Client: The target is a glycolipid-binding domain-containing protein from Chloroflexota, possibly just one domain of it, and the binder is a 69-residue minibinder.

Target sequence: MNRKGIYQAIDPNGNIIADERWQVITLTDGAIQIDNETVRVAPFDEPRSDSVTLTLEPDMRLRELSIHGLFGKRESRVCISADRTKASACWRHVGEVNEKWLPWREDIELDYFSPLFNMATVWRSQLQPGQSRAFDCLLIDAVSFKPEMMQQVYTNLGQERHSTRFGDELLWHYTMDFGGQTEHFTNFWCDDDGVLLDFVSSGGYRFVLTAKDVKFLE

Starting binder: MNLFLLYKYFGNMTEEQKEEAKRLMKELFRALDEGDENGWSDEAKDEVEDLESQLQEIIQEVIERLRAQ

This is the structural model for those sequences.
Amino acid sequence: MNRKGIYQAIDPNGNIIADERWQVITLTDGAIQIDNETVRVAPFDEPRSDSVTLTLEPDMRLRELSIHGLFGKRESRVCISADRTKASACWRHVGEVNEKWLPWREDIELDYFSPLFNMATVWRSQLQPGQSRAFDCLLIDAVSFKPEMMQQVYTNLGQERHSTRFGDELLWHYTMDFGGQTEHFTNFWCDDDGVLLDFVSSGGYRFVLTAKDVKFLE
Amino acid sequence: MNLFLLYKYFGNMTEEQKEEAKRLMKELFRALDEGDENGWSDEAKDEVEDLESQLQEIIQEVIERLRAQ
């Protein structure tokens, strides 16, 4: 799959607070690489940028995650690499290099402050219409980059017509919540390729696909 | 508790919680910048940990409110 797009993050008042340029490419060995660069200017007054590289094996297992953040003058990084039973995480916080080995399973998911992670979980999970599934998700802290395991529950609600920046489209509707908080869903909608076009949290925080149609420079 | 949830659930905060989270995040980024520029003493690390803990309390309050609804 080769896709490219731009998301805007929008706060509950309609203000654009982040701009994310992303792509998905297939590497020569069949691995899938998901890249982004995001600039964020709210809700907090400290502007930041970050970039993500997520590489999945041809069978969709995690190969590697790398996040590089620039928070004002400060640079931060986290790198996670995995095989079928172990993951290695390395991040720096408060001047200390932290290294951690994690027991790993192929069905552990990742999350960070980007809809690309929700998109990757959709691709990996093969969740059928009407199904819900709880996932152990390694969530990357937005400031320290410390990885922390949290449960998320995804539900596939099936296809529906949904208004997007590109008109009304027939999309796959998913919800996600933390540990069964069913009244406080995050809702998101994906096309037939699993590309996320719209994402709305219960608090009104939103990611919207503002540009699609992918042409990769090769 | 993960500070990513501050960003995700900011819209679910009360106005008082939003104001406090903004103040604490500003202080946290200042403390992190000062540590990186001036060195990481035990006191500098303790300040960051305390600020992170206060932000985590806000997240916990929001999550508890959402779970009670």

What is the site like?

Consultant: It spans strands and loops, mixing aromatic residues such as Phe44, Phe113 and Phe178 with charged ones such as Arg74, Glu96 and Asp141. All three binder helices touch it. Every structure and every change in binding discussed here is computed, with no measurement to confirm it.

Client: The first step is N12D. The binder's Asn12, in helix 1, hydrogen-bonds to the target's Ser202. What happens?

Consultant: The substitution is predicted to weaken binding greatly. The binder adopts a different pose, with Asp12 forming a salt bridge to the target's Lys73. Aspartate is charged and lacks asparagine's hydrogen-bond donor, so it probably suits the original spot poorly.

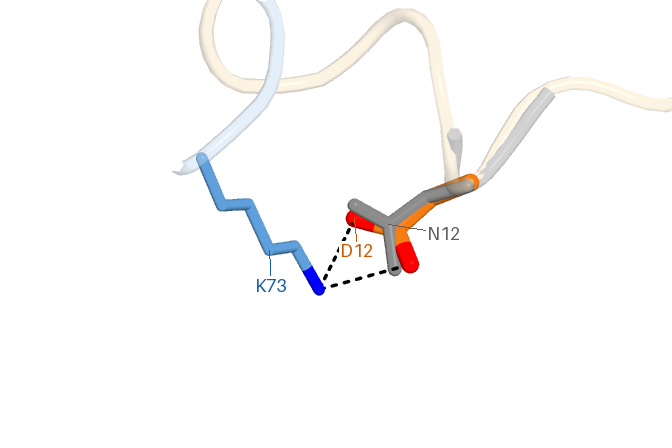
N12D near the target's Lys73 in an overlay of the two designs, with the old side chain gray, the new one orange and target residues blue. Dashes in these pictures mark polar contacts in a single prediction; the description keeps to bonds found in a majority of the models.

Client: What about L32F? Leu32, in helix 2, rests against the target's Arg74.

Consultant: This is predicted to weaken binding. Phe32 keeps Arg74 and adds the target's Val143, while the binder's Phe4 gains a backbone hydrogen bond to Asp141. Those contacts don't explain the decline.

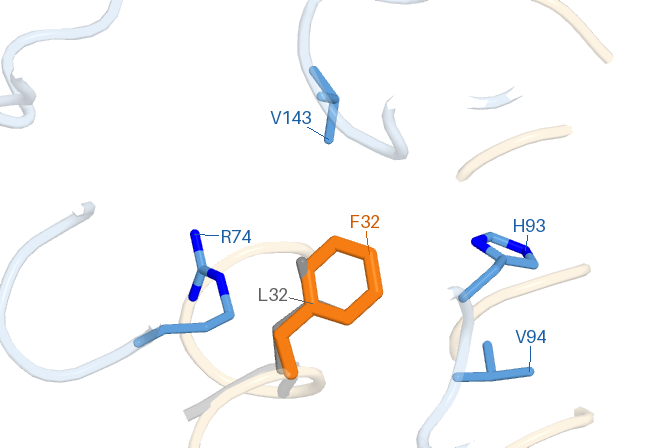
L32F with the target's Arg74, His93, Val94 and Val143.

Client: And L3F+L32F? Besides Leu32 on Arg74, this changes Leu3 in helix 1, which lies against the target's Asp141 and Val143 and hydrogen-bonds to Asp141 through its backbone.

Consultant: The pair is also predicted to weaken binding. Phe3 keeps leucine's contacts, and Phe32 touches Arg74, His93 and Val143. However, the binder's Asn2 loses Leu139 and Asp141, and its Leu5 loses Met150. The extra bulk may shift the start of the binder, though L32F is unfavorable even alone.

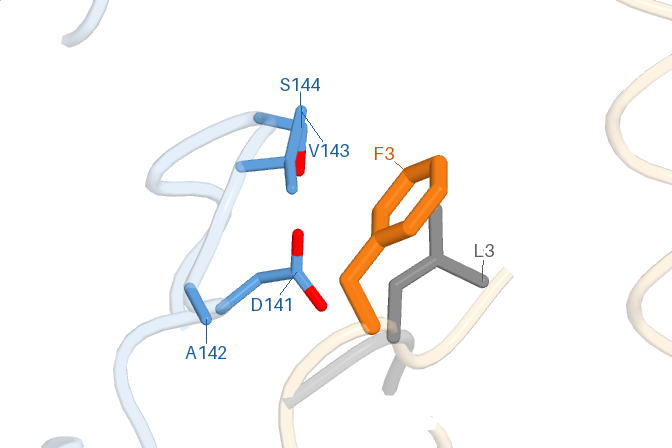
L3F with the target's Asp141, Ala142, Val143 and Ser144.

Client: How does L6D fare? Leu6, in helix 1, sits against the target's Phe44.

Consultant: It is predicted to weaken binding sharply, and no reliable pose emerges. A carboxylate pressed against an aromatic ring would probably give up water with little in return.

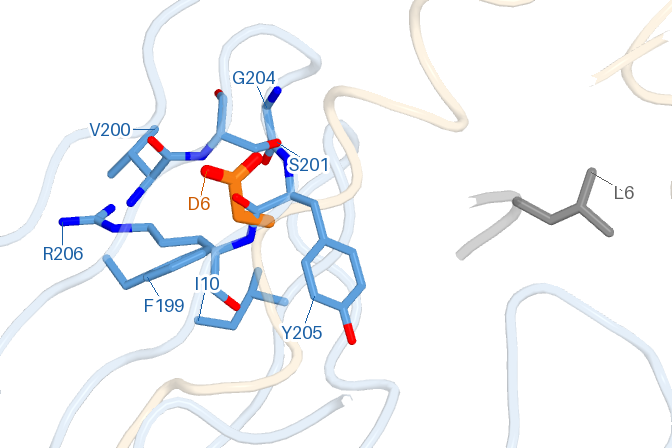
L6D in an overlay of the two designs, with target residues including Phe199, Ser201 and Tyr205.

Client: Next is K8S+E52R. Lys8, in helix 1, only grazes the target's Asp111, Ser201 and Tyr205. Glu52, in helix 3, hydrogen-bonds to its His93.

Consultant: Together they are predicted to weaken binding by a wide margin. Ser8 makes a backbone hydrogen bond to the target's His184, which the binder's Tyr9 now also touches, and Arg52 forms a salt bridge with Asp141. Giving up the His93 bond may be costly, but the two effects can't be separated.

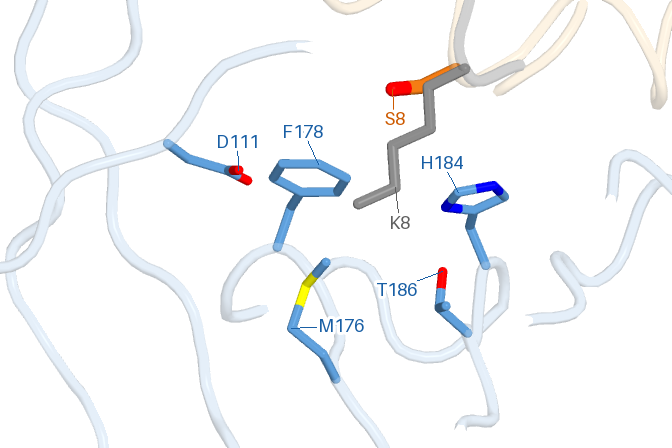
K8S with the target's Asp111, Met176, Phe178, His184 and Thr186.

Client: What does F4N do? Phe4, in helix 1, nestles among the target's Tyr112, Phe113 and Leu139.

Consultant: It is predicted to weaken binding severely. The pose changes, leaving Asn4 just brushing the target's Leu70. A small polar amide probably cannot fill the hydrophobic patch that the ring covers.

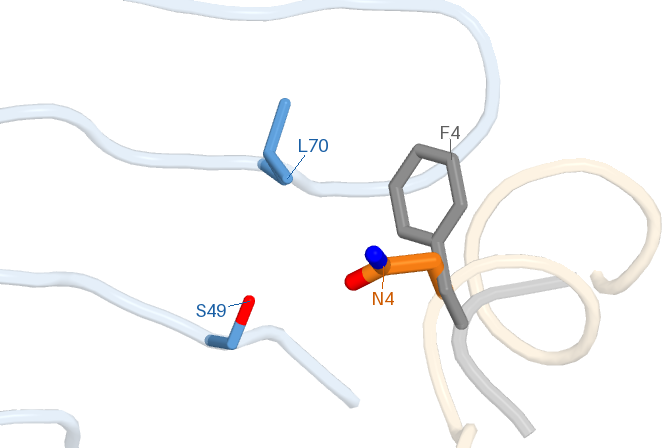
F4N in an overlay of the two designs, with the target's Ser49 and Leu70.

Client: Consider F29Y+L32I, both in helix 2. Phe29 contacts the target's Glu46, Phe71 and Arg74, and Leu32 contacts Arg74.

Consultant: Though conservative, these substitutions are predicted to weaken binding greatly. Tyr29 loses Glu46, and Ile32 hardly reaches Arg74. The binder gains contacts from Tyr9 to His184 and from Arg67 to Glu183, but loses the hydrogen bonds from Asn2 to Leu139, Tyr7 to Arg48 and Asn12 to Ser202. Small shape changes here may displace helix 1.

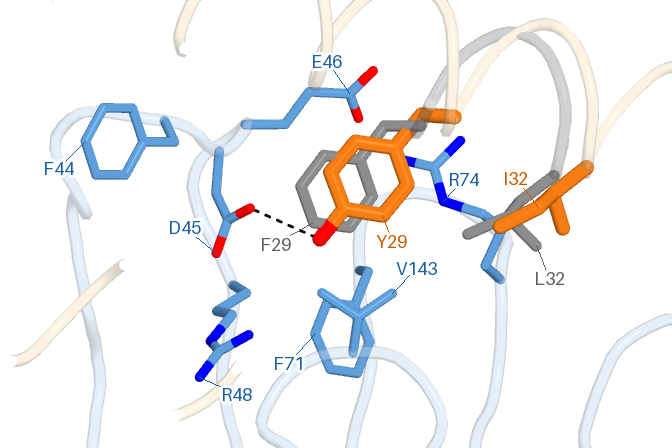
F29Y+L32I with target residues including Glu46, Phe71, Arg74 and Val143.

Client: What if Leu6, on the target's Phe44, takes a positive charge with L6R?

Consultant: That is predicted to weaken binding drastically, with no dependable pose. Since aspartate fares similarly, this position seems to disfavor charge of either sign.

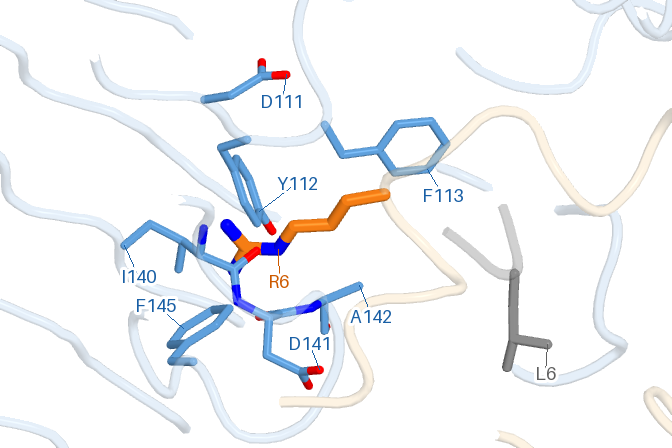
L6R in an overlay of the two designs, with target residues including Tyr112, Phe113 and Asp141.

Client: And Y7S? Tyr7, in helix 1, lies against the target's Pro43, Phe44, Phe113 and Ala142 and hydrogen-bonds to its Arg48.

Consultant: Serine is predicted to weaken binding greatly, and the binder's placement becomes uncertain. It keeps a hydroxyl, but probably has neither the reach for Arg48 nor the surface to replace the ring.

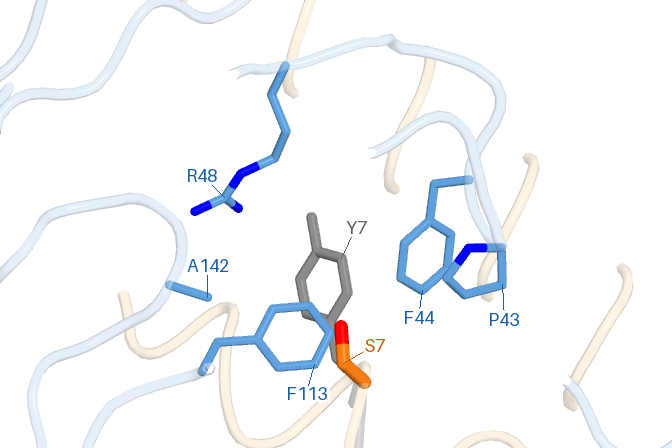
Y7S in an overlay of the two designs, with the target's Pro43, Phe44, Arg48, Phe113 and Ala142.

Client: Now F4N+R67A. Phe4 sits among Tyr112, Phe113 and Leu139, while Arg67, in helix 3, skims the target's Gln181.

Consultant: The combination is predicted to weaken binding severely. In an altered pose, Asn4 rests on the target's Leu70 and Ala67 has no consistent partner. F4N alone behaves much the same, so this says little about R67A.

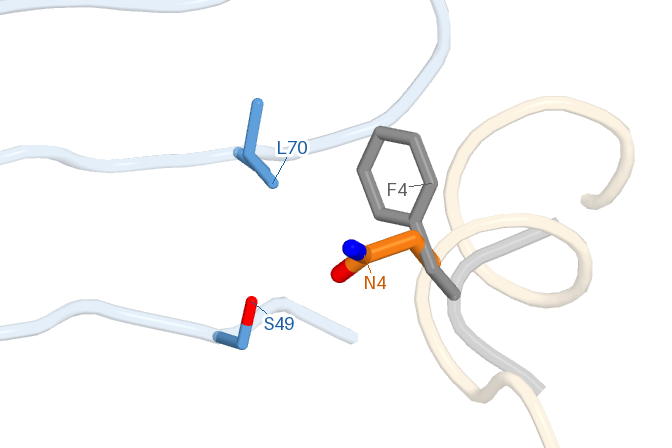
F4N in an overlay of the two designs, with the target's Ser49 and Leu70.

Client: What about L6A+K8Y? Leu6 touches the target's Phe44, and Lys8 has only glancing contact with Asp111, Ser201 and Tyr205.

Consultant: This pair is predicted to strengthen binding, and it replaces the starting design as the running best. Ala6 still touches Phe44, Tyr8 settles against the target's Phe178 and Ser201, and the binder's Asn12 gains a hydrogen bond to the backbone of Gly203. Plausibly, the ring fills underused space while alanine keeps position 6 nonpolar, but neither can be credited alone.

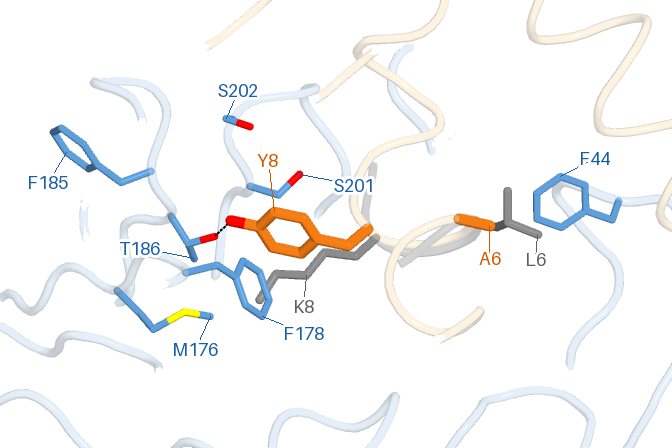
L6A+K8Y with target residues including Phe44, Met176, Phe178, Thr186 and Ser201.

Client: How does N12D do on this running best, where Asn12 bonds to both Ser202 and the Gly203 backbone?

Consultant: Here too it is predicted to weaken binding greatly. The pose shifts, and Asp12 pairs with the target's Lys73. That salt bridge apparently cannot make up for the original arrangement around the neutral amide.

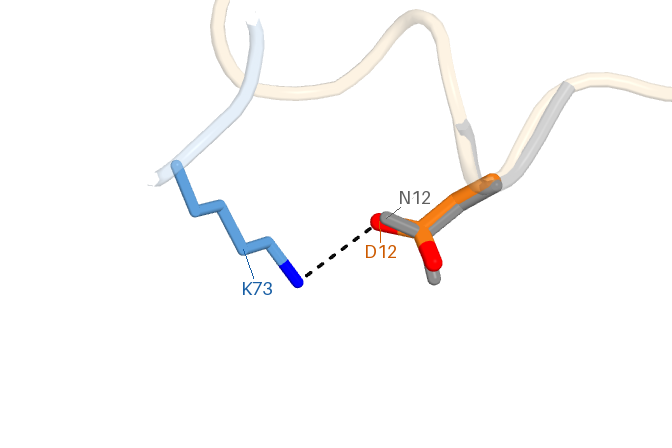
N12D in an overlay of the two designs, with the target's Lys73.

Client: Then Y7R+E52S? In the running best, Tyr7 lies against the target's Pro43, Phe44 and Phe113, and Glu52 hydrogen-bonds to His93.

Consultant: This step is predicted to weaken binding sharply and yields no trustworthy pose. Arginine would put a positive charge in a hydrophobic spot near the target's Arg48, and serine may be too short for His93. Either could contribute, though Y7S already suggests that the ring matters.

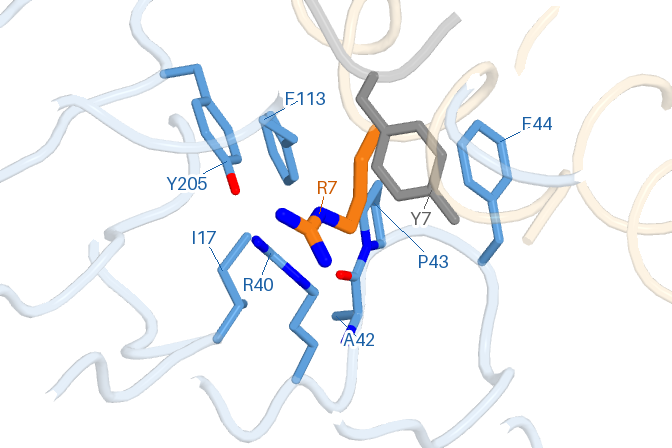
Y7R in an overlay of the two designs, with target residues including Pro43, Phe44 and Phe113.

Client: What of K22R? Lys22, in helix 2, makes only slight contact with the target's Pro43, Phe44 and Asp45.

Consultant: Arginine is predicted to strengthen binding, and it joins L6A+K8Y in the running best. Arg22 hydrogen-bonds to the backbone of Pro43 and lies against Phe44. The charge is unchanged, so the gain probably comes from the longer reach and the flat guanidinium group, which can both donate hydrogen bonds and rest on a ring.

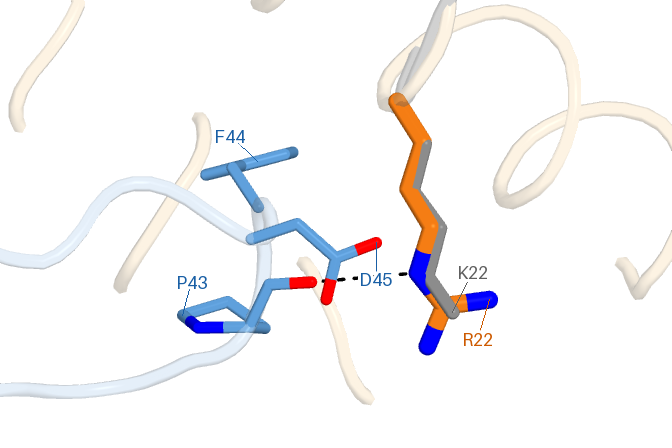
K22R with the target's Pro43, Phe44 and Asp45.

Client: And N12D+V48A? Asn12 bonds to Ser202 and Gly203, and Val48, in helix 3, touches the target's Val94.

Consultant: These are predicted to weaken binding greatly, with no well-defined pose. Alanine may thin the contact with Val94, but N12D is damaging enough by itself that the effect of V48A stays unknown.

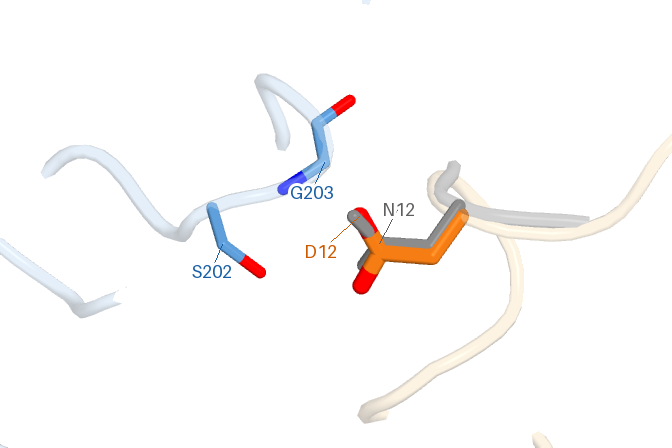
N12D in an overlay of the two designs, with the target's Ser202 and Gly203.

Client: How about K45L+E52K, both in helix 3? Lys45 touches the target's Val94 and forms a salt bridge with its Glu96, while Glu52 bonds to His93.

Consultant: The pair is predicted to weaken binding severely, leaving the pose unresolved. Leucine cannot make the salt bridge, and lysine reverses the charge facing His93, so helix 3 probably loses its polar anchoring. Every variant replacing Glu52 fares badly, but each carries another substitution.

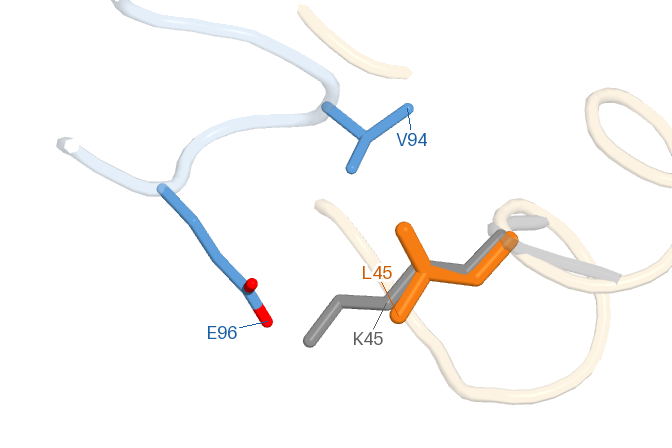
K45L in an overlay of the two designs, with the target's Val94 and Glu96.

Client: What happens with E37D+R67V? In the running best, Glu37 in helix 2 forms a salt bridge with the target's Lys73, and Arg67 rests on its Gly180.

Consultant: This is predicted to weaken binding. Asp37 keeps the salt bridge, Val67 merely brushes Gln181, and the binder's Tyr7 loses its hydrogen bond to Arg48. The shorter side chains may let the binder shift, though which matters more is unclear.

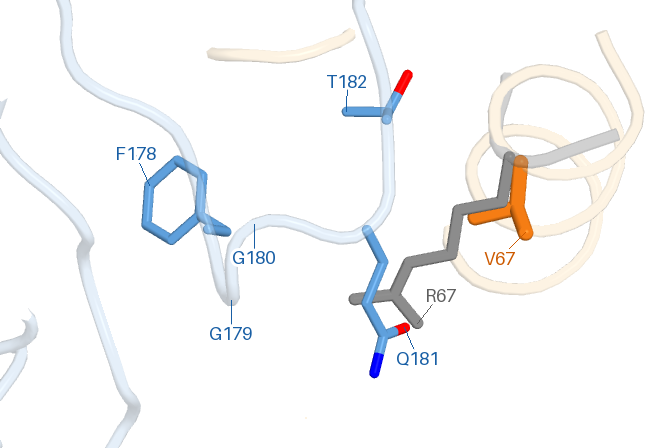
R67V with the target's Phe178, Gly179, Gly180, Gln181 and Thr182.

Client: Which design comes out best overall?

Consultant: The one carrying L6A+K8Y+K22R, which is predicted to strengthen binding over the start and has a confidently modelled interface. In that model, Tyr8 also touches the target's Met176 and hydrogen-bonds to Thr186.

Its sequence: MNLFLAYYYFGNMTEEQKEEARRLMKELFRALDEGDENGWSDEAKDEVEDLESQLQEIIQEVIERLRAQ

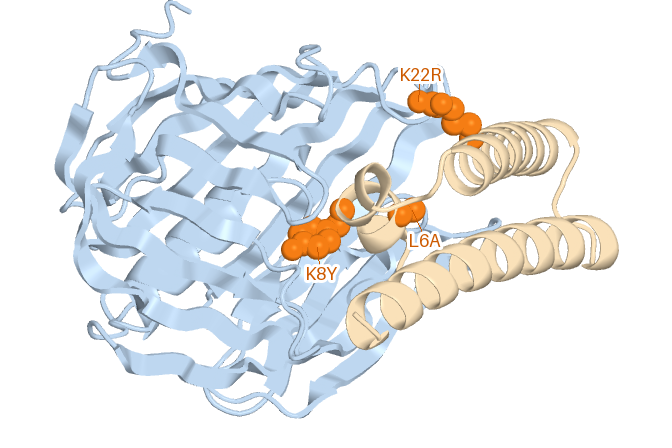
The whole final complex, with the target pale blue, the binder pale orange and the side chains that differ from the start as orange spheres.

Client: So what does this target want from a binder?

Consultant: The predictions favor an interface centered on helix 1. They favor aromatic rings at binder position 4, against the target's Tyr112, Phe113 and Leu139, and at position 7, against Pro43, Phe44 and Phe113, with a hydroxyl reaching Arg48. Position 12 suits a neutral amide facing Ser202 and Gly203. Tyrosine at 8, against Phe178, is favored together with a small nonpolar residue at 6.

In helix 2, they favor arginine at 22 for Pro43 and Phe44, and leucine at 32 for Arg74. On evidence from paired substitutions only, they also support keeping Phe29, Glu37 and Arg67, along with Lys45 opposite the target's Glu96 and Glu52 opposite its His93.

They disfavor charge at 6, aspartate at 12, small polar replacements for the rings at 4 and 7, and phenylalanine at 32. An added contact or salt bridge is no sure sign of progress, especially when the pose moves or existing hydrogen bonds are lost.